# Mutating a helical minibinder against a hydrogenase maturation protease

The target, a hydrogenase maturation protease from Chloroflexota: MILVIGYGSTLRTDDAIGHVVAHALDERYSASDVQIITAAQLMPEHAAPISRADHVIFIDANAELPVGQVRIAPVAAADSRAALTHHAAPESLLRSAGLLYGRRPSAQIISIGAESFAFGLSLSPTLRAQVPEIVARADAVVDAVLHAPGGTAAV

The starting binder, 75 residues long: RRRRRRRRRERGRERLRRLLELLVAQARDRLRRLASIDLDDPEEVRIELVQFRRWLRSAARVVIKAARRALRAER

The predicted pose of the binder on its target:
């Protein structure tokens, strides 16, 4: 079972891109193989569904990437000294899942370049024009995980 | 055996401590962000405070769950 978590504020223009992509994926996949969650922010209680997944895909906006650019990277879950000082919510949730439930799935993050975080209920025109390609990239990640023997192969 | 039960209790308490350290680090970072919000933007203030309150409630529920698990392991 793959868990997809699209998160960000739907009140802040491009910060909604994680919601947009997650909803598009929800239309393509059955609930039994892929579970979709959207949220305004990552919450400590997300550790529970994370602990039940075989693989987790986080989707969010990234102000440091050129608008529409997609970066796919593994999310570290190691109990290292660097992990203890790192404050990124995805890494913290994976560690919390291990600490609380005894399970840490493999995980990836899909970071999507965003140009606007101003108050607004719609994606910037530039980002909106790229949504079909962004969804295709995210779909390829999910598909690769679904068809990988015994787990995650598309990192 | 008595050594196995002792080790289980120690692991349970260690996991709770590590979870608390993780949540404290996240709470510290969130408080720093709250300290930097634009107080002249009432929508930003309201959104950030609501989100912080929601995060705190979720963190508290996770801590309570972790504590209950640690106490159950002492039986």
């Amino acid at each position: 079972m793959i868990l997809v978590i699209g998160y960000g504020s739907t009140l802040r223009t491009d910060d909604a891109i994680g919601h947009v992509v997650a909803h598009a994926l929800d239309e393509r996949y059955s609930a039994s193989d892929v579970q979709i969650i959207t949220a305004a922010q990552l919450m400590p209680e997300h550790a529970a569904p994370i602990s039940r997944a075989d693989h987790v895909i986080f989707i969010d906006a990234n102000a440091e990437l050129p608008v529409g650019q997609v970066r796919i990277a593994p999310v570290a879950a190691a109990d290292s000294r660097a992990a203890l000082t790192h404050h990124a919510a995805p890494e913290s949730l994976l560690r919390s899942a291990g600490l609380l439930y005894g399970r840490r799935p493999s995980a990836q993050i899909i970071s999507i370049g965003a140009e606007s975080f101003a108050f607004g209920l719609s994606l910037s025109p530039t980002l909106r024009a790229q949504v079909p390609e962004i969804v295709a990239r995210a779909d390829a990640v999910v598909d690769a995980v679904l068809h990988a023997p015994g787990g995650t192969a598309a990192v | 055996r008595r050594r196995r039960r002792r080790r289980r209790r120690e692991r349970g308490r260690e996991r709770l401590r590590r979870l608390l350290e993780l949540l404290v680090a996240q709470a510290r970072d969130r408080l720093r962000r709250l300290a930097s919000i634009d107080l002249d933007d009432p929508e930003e203030v309201r959104i950030e405070l609501v989100q912080f309150r929601r995060w705190l409630r979720s963190a508290a529920r996770v801590v309570i769950k972790a504590a209950r698990r640690a106490l159950r392991a002492e039986r």

The binder lays two helices on the target. Helix 1 runs along target Ser92, Arg95, Ser96 and Leu99. Helix 2 crosses the target's stretch from Gln41 to Glu45 and reaches its Leu100 and Tyr101.

Every structure here, and every gain, loss or tie, is estimated by computation rather than measured. Each variant carries several binder mutations and is compared with the working design, the best so far.

## Leu19Ile, Leu22Arg, Arg30Leu, Arg69Gly

The first variant has isoleucine in place of Leu19, arginine for Leu22, leucine for Arg30 and glycine for Arg69. The leucines rest on target Ser96, Ser92 and Arg95, while Arg30 hydrogen-bonds to target Gln41 and Arg69 touches target Tyr101.

Predicted affinity falls sharply, and no reliable pose emerges. One possible cause is repulsion between the new Arg22 and target Arg95.

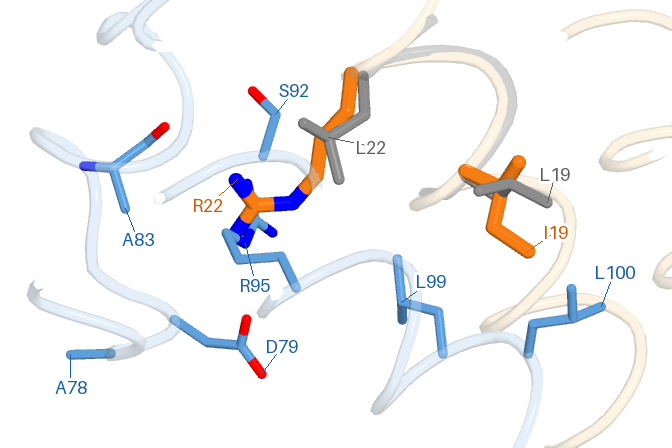
Leu22Arg and Leu19Ile, overlaid on the earlier pose near target Ser92, Arg95 and Leu99, with old side chains gray, new ones orange and target residues blue. Only one of the repeated predictions is pictured each time, with dashes for its possible hydrogen bonds; only those that persist from model to model count as bonds in the text.

## Leu22Ile, Asp29Glu, Arg30His, Gln51Arg

Isoleucine replaces Leu22, glutamate Asp29, histidine Arg30 and arginine Gln51. Leu22 lies on target Ser92 and Arg95, Asp29 grazes target His87, and the other two hydrogen-bond to target Gln41.

Predicted affinity is essentially unchanged, so the starting design stays. Ile22 preserves the packing and Arg51 the backbone hydrogen bond. His30 loses its bond, which suggests that contact is dispensable.

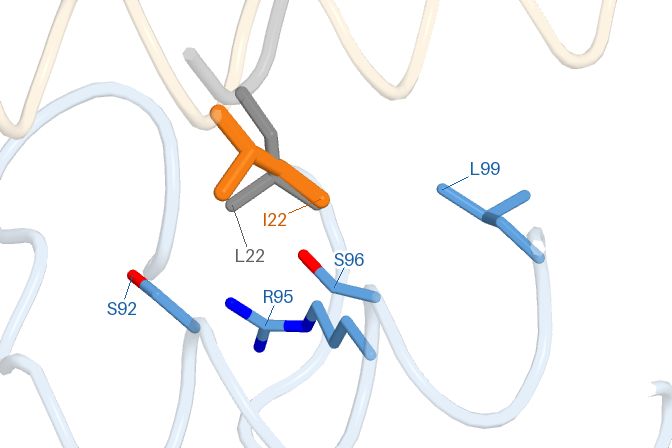
Leu22Ile beside target Ser92, Arg95, Ser96 and Leu99.

## Arg28Lys, Ser58Trp, Arg61Tyr, Arg69Glu

Here lysine stands in for Arg28, tryptophan for Ser58, tyrosine for Arg61 and glutamate for Arg69. Arg28 has no stable partner, and Arg69 meets target Tyr101. Ser58 nestles against target Met43, Pro44 and Glu45, hydrogen-bonding to that glutamate, with which Arg61 forms a salt bridge.

The variant ranks far worse and cannot be placed with confidence. Tryptophan is probably too large for the serine's niche, and tyrosine lacks the charge to pair with target Glu45.

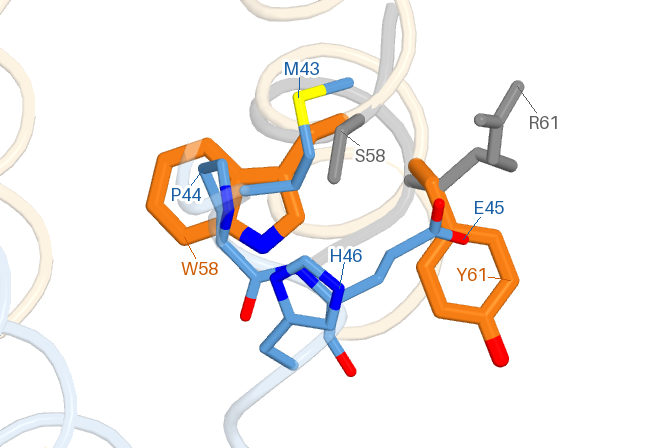
Ser58Trp and Arg61Tyr, overlaid on the earlier pose at target Met43, Pro44 and Glu45.

## Gln26Asn, Asp29Glu, Trp55His, Lys65Glu

This variant puts asparagine in place of Gln26, glutamate in place of both Asp29 and Lys65, and histidine in place of Trp55. Gln26 contacts target Ser92, Asp29 brushes target His87, and Trp55 covers target Pro44. Lys65 lies along target Leu100 and hydrogen-bonds to target Tyr101.

Predicted affinity is much lower. Asn26 gains a hydrogen bond to target Ser92, while Glu65 retains only target Leu100. His55 still reaches the proline, but its smaller, more polar ring may cover it poorly.

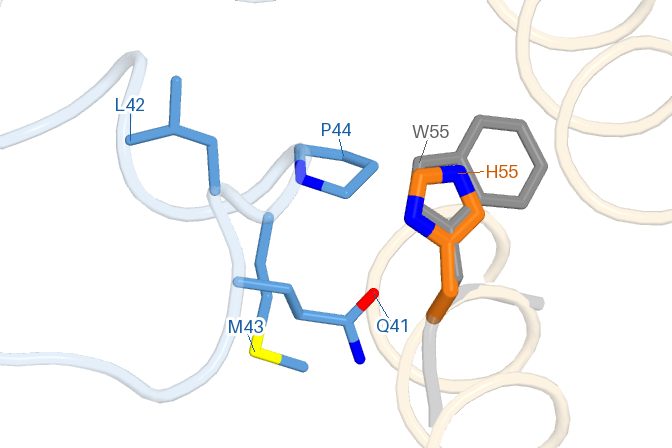
Trp55His near target Gln41, Met43 and Pro44.

## Asp29Ser, Val62Ile, Lys65Arg, Ala66Tyr

Serine replaces Asp29, at the interface's edge, and isoleucine replaces Val62, which sits on target Pro44 and Glu45. Arginine takes over from Lys65, the partner of target Tyr101, and tyrosine from Ala66, which skims target Leu100.

The variant underperforms in silico. Ile62 and Tyr66 both press on target Leu100, but Arg65 scarcely reaches the target and binder Leu19 leaves target Ser96. The added bulk may nudge helix 1 away.

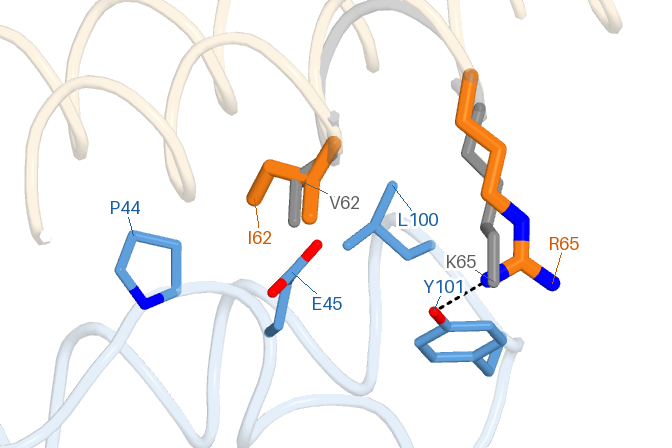
Val62Ile and Lys65Arg among target Pro44, Glu45, Leu100 and Tyr101.

## Arg15Glu, Leu23Thr, Arg61Gln, Ala66Arg

The mutations are glutamate for Arg15, threonine for Leu23, glutamine for Arg61 and arginine for Ala66. The old residues meet target Leu99, Pro44, Glu45 and, lightly, Leu100, respectively.

Predicted affinity falls steeply, leaving no dependable pose. Threonine plausibly offers the proline too little nonpolar surface, while arginine may crowd the alanine's spot.

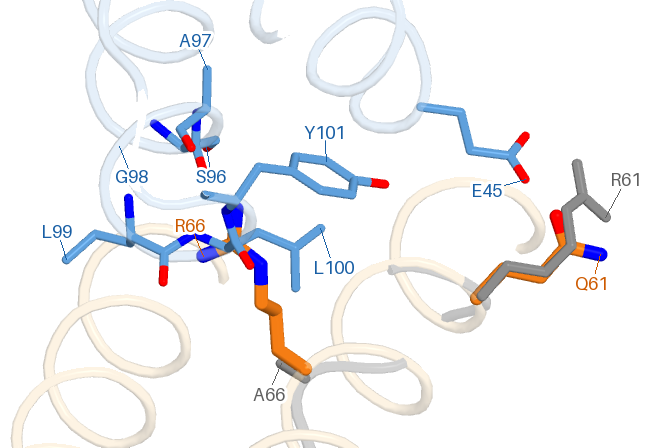
Arg61Gln and Ala66Arg, overlaid on the earlier pose near target Glu45, Leu100 and Tyr101.

## Asp29Asn, Ala59Leu, Val62Trp, Lys65Met

Asparagine replaces the peripheral Asp29, leucine Ala59, tryptophan Val62 and methionine Lys65. Ala59 grazes target Pro44, Val62 rests on it, and Lys65 contacts target Leu100 and Tyr101.

This variant ranks far worse, and its placement is uncertain. Enlarging two side chains that face the same proline likely keeps helix 2 from settling.

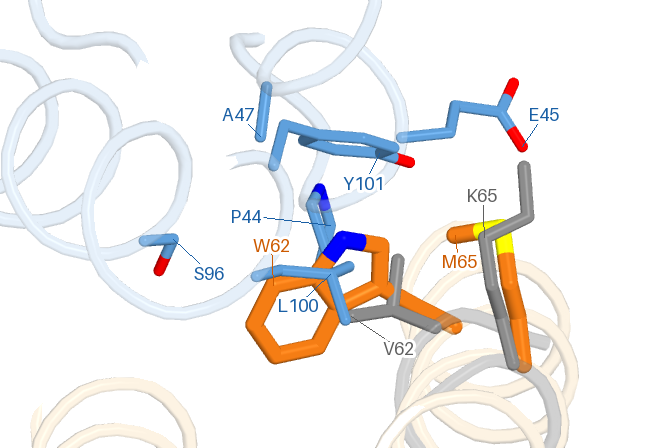
Val62Trp and Lys65Met near target Pro44, Glu45, Leu100 and Tyr101.

## Leu22Ile, Glu43Gln, Gln51Lys, Lys65Glu

Isoleucine goes in place of Leu22, glutamine of Glu43, lysine of Gln51 and glutamate of Lys65. Glu43 has no lasting contact; the others meet target Ser92 and Arg95, Gln41, and Leu100 and Tyr101, respectively.

Predicted affinity rises, and this becomes the working design, with all four mutations. Ile22 and Lys51 preserve their predecessors' contacts. Gln43 and the binder's unchanged Glu44 now lean on target Phe119, an extension of the interface that may explain the gain. Glu65 again gives up target Tyr101, so that hydrogen bond appears optional.

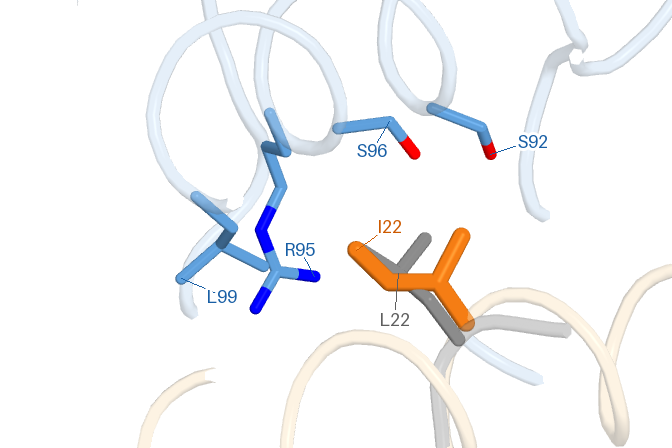
Leu22Ile against target Ser92 and Arg95, near Ser96 and Leu99.

## Arg18Gly, Leu19His, Ile22Val, Glu44Trp

Glycine replaces Arg18, which touches target Leu99 close to the like-charged target Arg95. Histidine replaces Leu19, valine Ile22 and tryptophan Glu44, residues lying on target Ser96, Ser92 and Arg95, and Phe119, respectively.

Predicted affinity is lower. His19 hydrogen-bonds to target Ser96 and Trp44 reaches target Arg12, but binder Ser58 loses a hydrogen bond to target Glu45, and binder Glu65 and Arg69 slip off target Leu100. Local gains seem to cost contacts elsewhere, and glycine may also loosen helix 1.

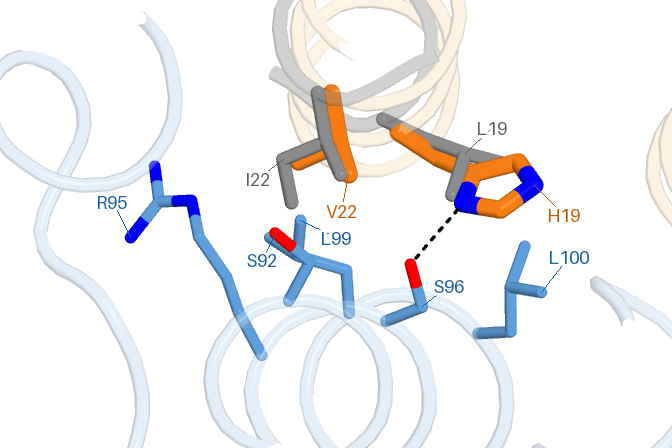
Ile22Val and Leu19His along target Ser92, Arg95, Ser96 and Leu99.

## Glu44Pro, Glu48Lys, Ala59Ile, Val62Tyr

This variant has proline for Glu44, lysine for Glu48, isoleucine for Ala59 and tyrosine for Val62. The glutamates lie by target Phe119 and Arg12, respectively, and the other two face target Pro44.

It underperforms badly in silico, with no trustworthy pose. Bulk at 59 and 62 is again a suspect, although proline could also distort helix 2.

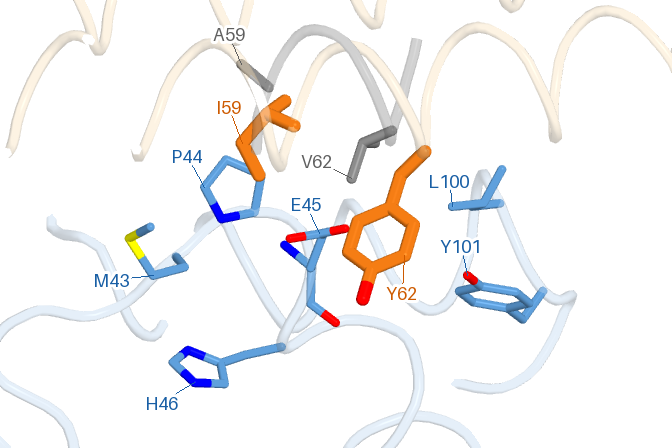
Val62Tyr and Ala59Ile, overlaid on the earlier pose around target Met43, Pro44 and Glu45.

## Arg18Ala, Ile47Phe, Glu48Tyr, Arg54Gln

Alanine replaces Arg18, the neighbor of target Arg95 and Leu99, and phenylalanine replaces Ile47, which contacts target Leu11 and Phe119. Tyrosine replaces Glu48 and glutamine Arg54, which only brush the target, at Arg12 and at Gln41 and Met43.

The variant outperforms in silico and becomes the working design, carrying all four mutations forward. Phe47 spreads across target Ser9, Arg12 and Phe119, where a flat ring should suit both arginine and aromatic neighbors. Ala18 keeps target Leu99, removes a likely repulsion and, unlike glycine, favors a helix. Either could contribute; Tyr48 and Gln54 remain marginal.

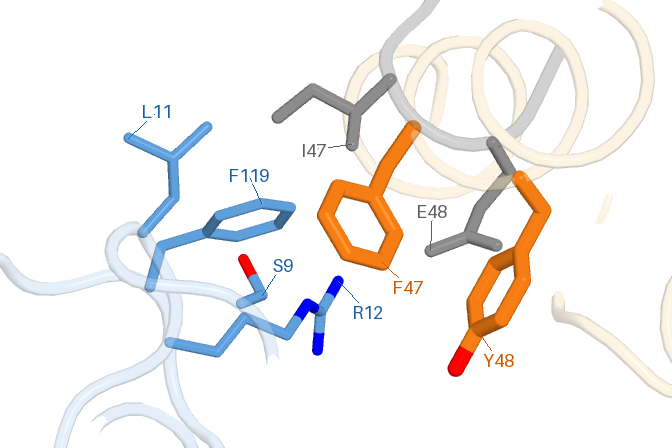
Ile47Phe and Glu48Tyr beside target Ser9, Leu11, Arg12 and Phe119.

## Ala25Met, Glu44Arg, Gln54Leu, Arg69Pro

Methionine and leucine replace Ala25 and Gln54, both faint contacts. Arginine replaces Glu44, now salt-bridged to target Arg12, and proline replaces Arg69, which lies on target Leu100 and Tyr101.

Predicted affinity falls. Arg44 sets a positive charge beside target Arg12, probably turning attraction into repulsion. Pro69 disengages and binder Gln26 loses a hydrogen bond to target Ser92, although binder Tyr48 gains one to target Arg12.

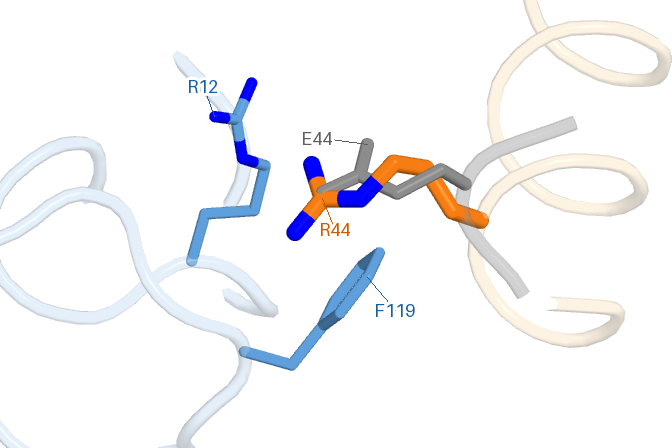
Glu44Arg next to target Arg12 and Phe119.

## Gln26Leu, Arg32Phe, Glu44Gly, Phe47Ala

Leucine stands in for Gln26, phenylalanine for Arg32, glycine for Glu44 and alanine for Phe47. Gln26 hydrogen-bonds to target Ser92, Arg32 has no steady partner, and Glu44 and Phe47 both engage target Arg12 and Phe119.

Predicted affinity is far lower. Gly44, Ala47 and binder Gln43 all lose target Phe119, the salt bridge disappears, and Leu26 cannot hydrogen-bond through its side chain. Stripping the Arg12 and Phe119 patch of the target of its partners likely explains much of the drop.

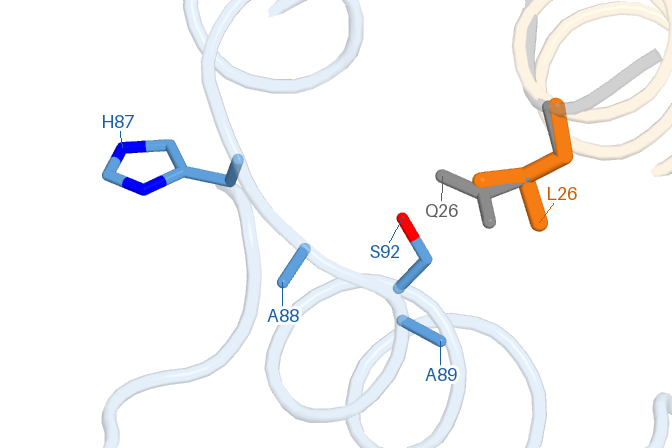
Gln26Leu near target His87, Ala89 and Ser92.

## Asp29Gln, Gln54Trp, Arg61His, Arg69Leu

Glutamine replaces Asp29 and tryptophan Gln54, both on the fringe. Histidine replaces Arg61, the salt-bridge partner of target Glu45, and leucine replaces Arg69, over target Leu100 and Tyr101.

The variant ranks about level, and the working design stays. Gln29 settles on target His87, Trp54 remains marginal and Leu69 keeps target Leu100. His61 hydrogen-bonds to target Glu45, suggesting that a suitable donor can substitute for the salt bridge.

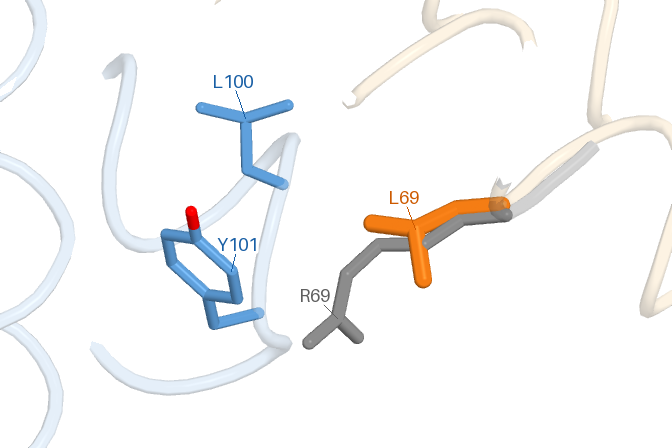
Arg69Leu by target Leu100 and Tyr101.

## Arg15Tyr, Gln26Glu, Lys51Leu, Trp55Val

The mutations are tyrosine in place of Arg15, glutamate of Gln26, leucine of Lys51 and valine of Trp55. These residues contact target Leu99, Ser92, Gln41 and Pro44, respectively, the middle two through hydrogen bonds.

Predicted affinity falls a long way, and no convincing pose remains. As with histidine, shrinking Trp55 may leave the target's proline poorly covered, though no mutation is tested alone.

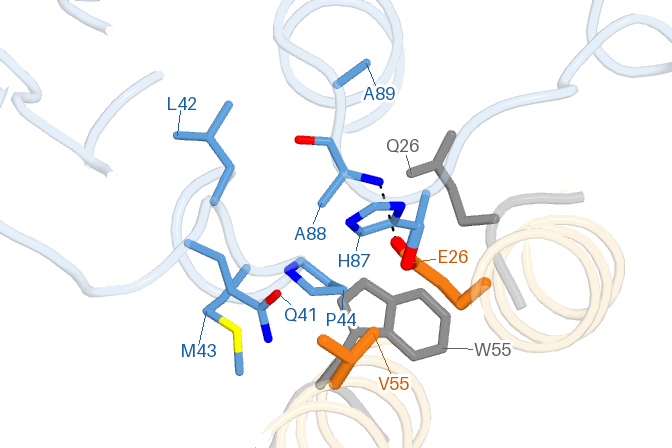
Trp55Val and Gln26Glu, overlaid on the earlier pose near target Gln41, Pro44, His87 and Ala89.

## Glu21Asn, Arg30Asn, Gln43Arg, Val62Met

Asparagine replaces both Glu21, salt-bridged to target Arg81, and Arg30, hydrogen-bonded to target Gln41. Arginine replaces Gln43, on target Phe119, and methionine replaces Val62, on target Pro44 and Glu45.

The variant ranks worse. Neither asparagine holds the target, Met62 trades target Glu45 for Leu100, and binder Gln26 loses its hydrogen bond. Since losing Arg30 was tolerated earlier, the missing salt bridge and the larger residue 62 are likelier causes.

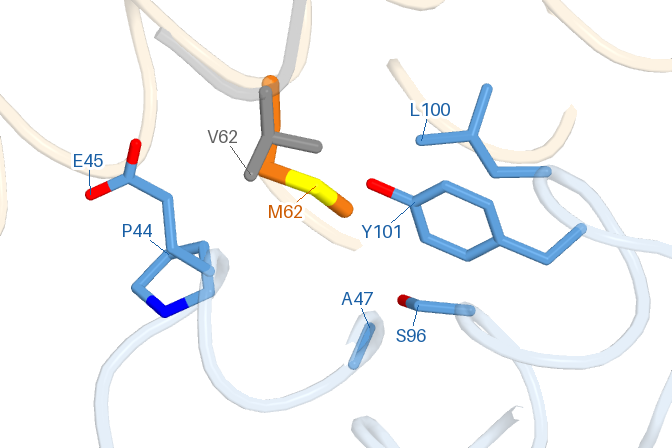
Val62Met among target Pro44, Glu45 and Leu100.

## What the target wants

The best design carries Arg18Ala, Leu22Ile, Glu43Gln, Ile47Phe, Glu48Tyr, Gln51Lys, Arg54Gln and Lys65Glu. Its predicted affinity is higher than the starting binder's, and its interface is confidently modelled.

Its sequence: RRRRRRRRRERGRERLRALLEILVAQARDRLRRLASIDLDDPQEVRFYLVKFRQWLRSAARVVIEAARRALRAER

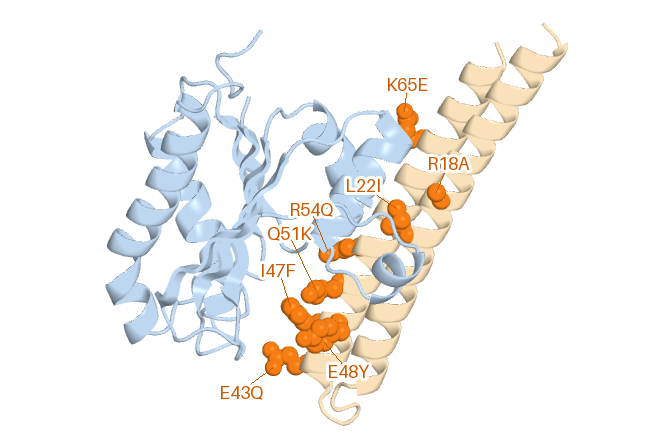
The final complex, with the target pale blue, the binder pale orange and side chains that differ from the start as orange spheres.

Because mutations came in groups, preferences at single positions are inferences. Around target Pro44, the predictions favor a snug fit from binder Leu23, Trp55, Ser58, Ala59 and Val62, with arginine or histidine at 61 for target Glu45. At target Arg12 and Phe119, they favor binder Gln43, an acidic residue at 44 and an aromatic ring at 47.

On helix 1, they favor alanine at 18, leucine at 19, leucine or isoleucine at 22, glutamate at 21 for target Arg81, and glutamine at 26 for target Ser92. They disfavor enlarging binder residues 58, 59, 62 or 66, shrinking Trp55, placing glycine or proline in the helices, and aiming positive charge at target Arg12 or Arg95.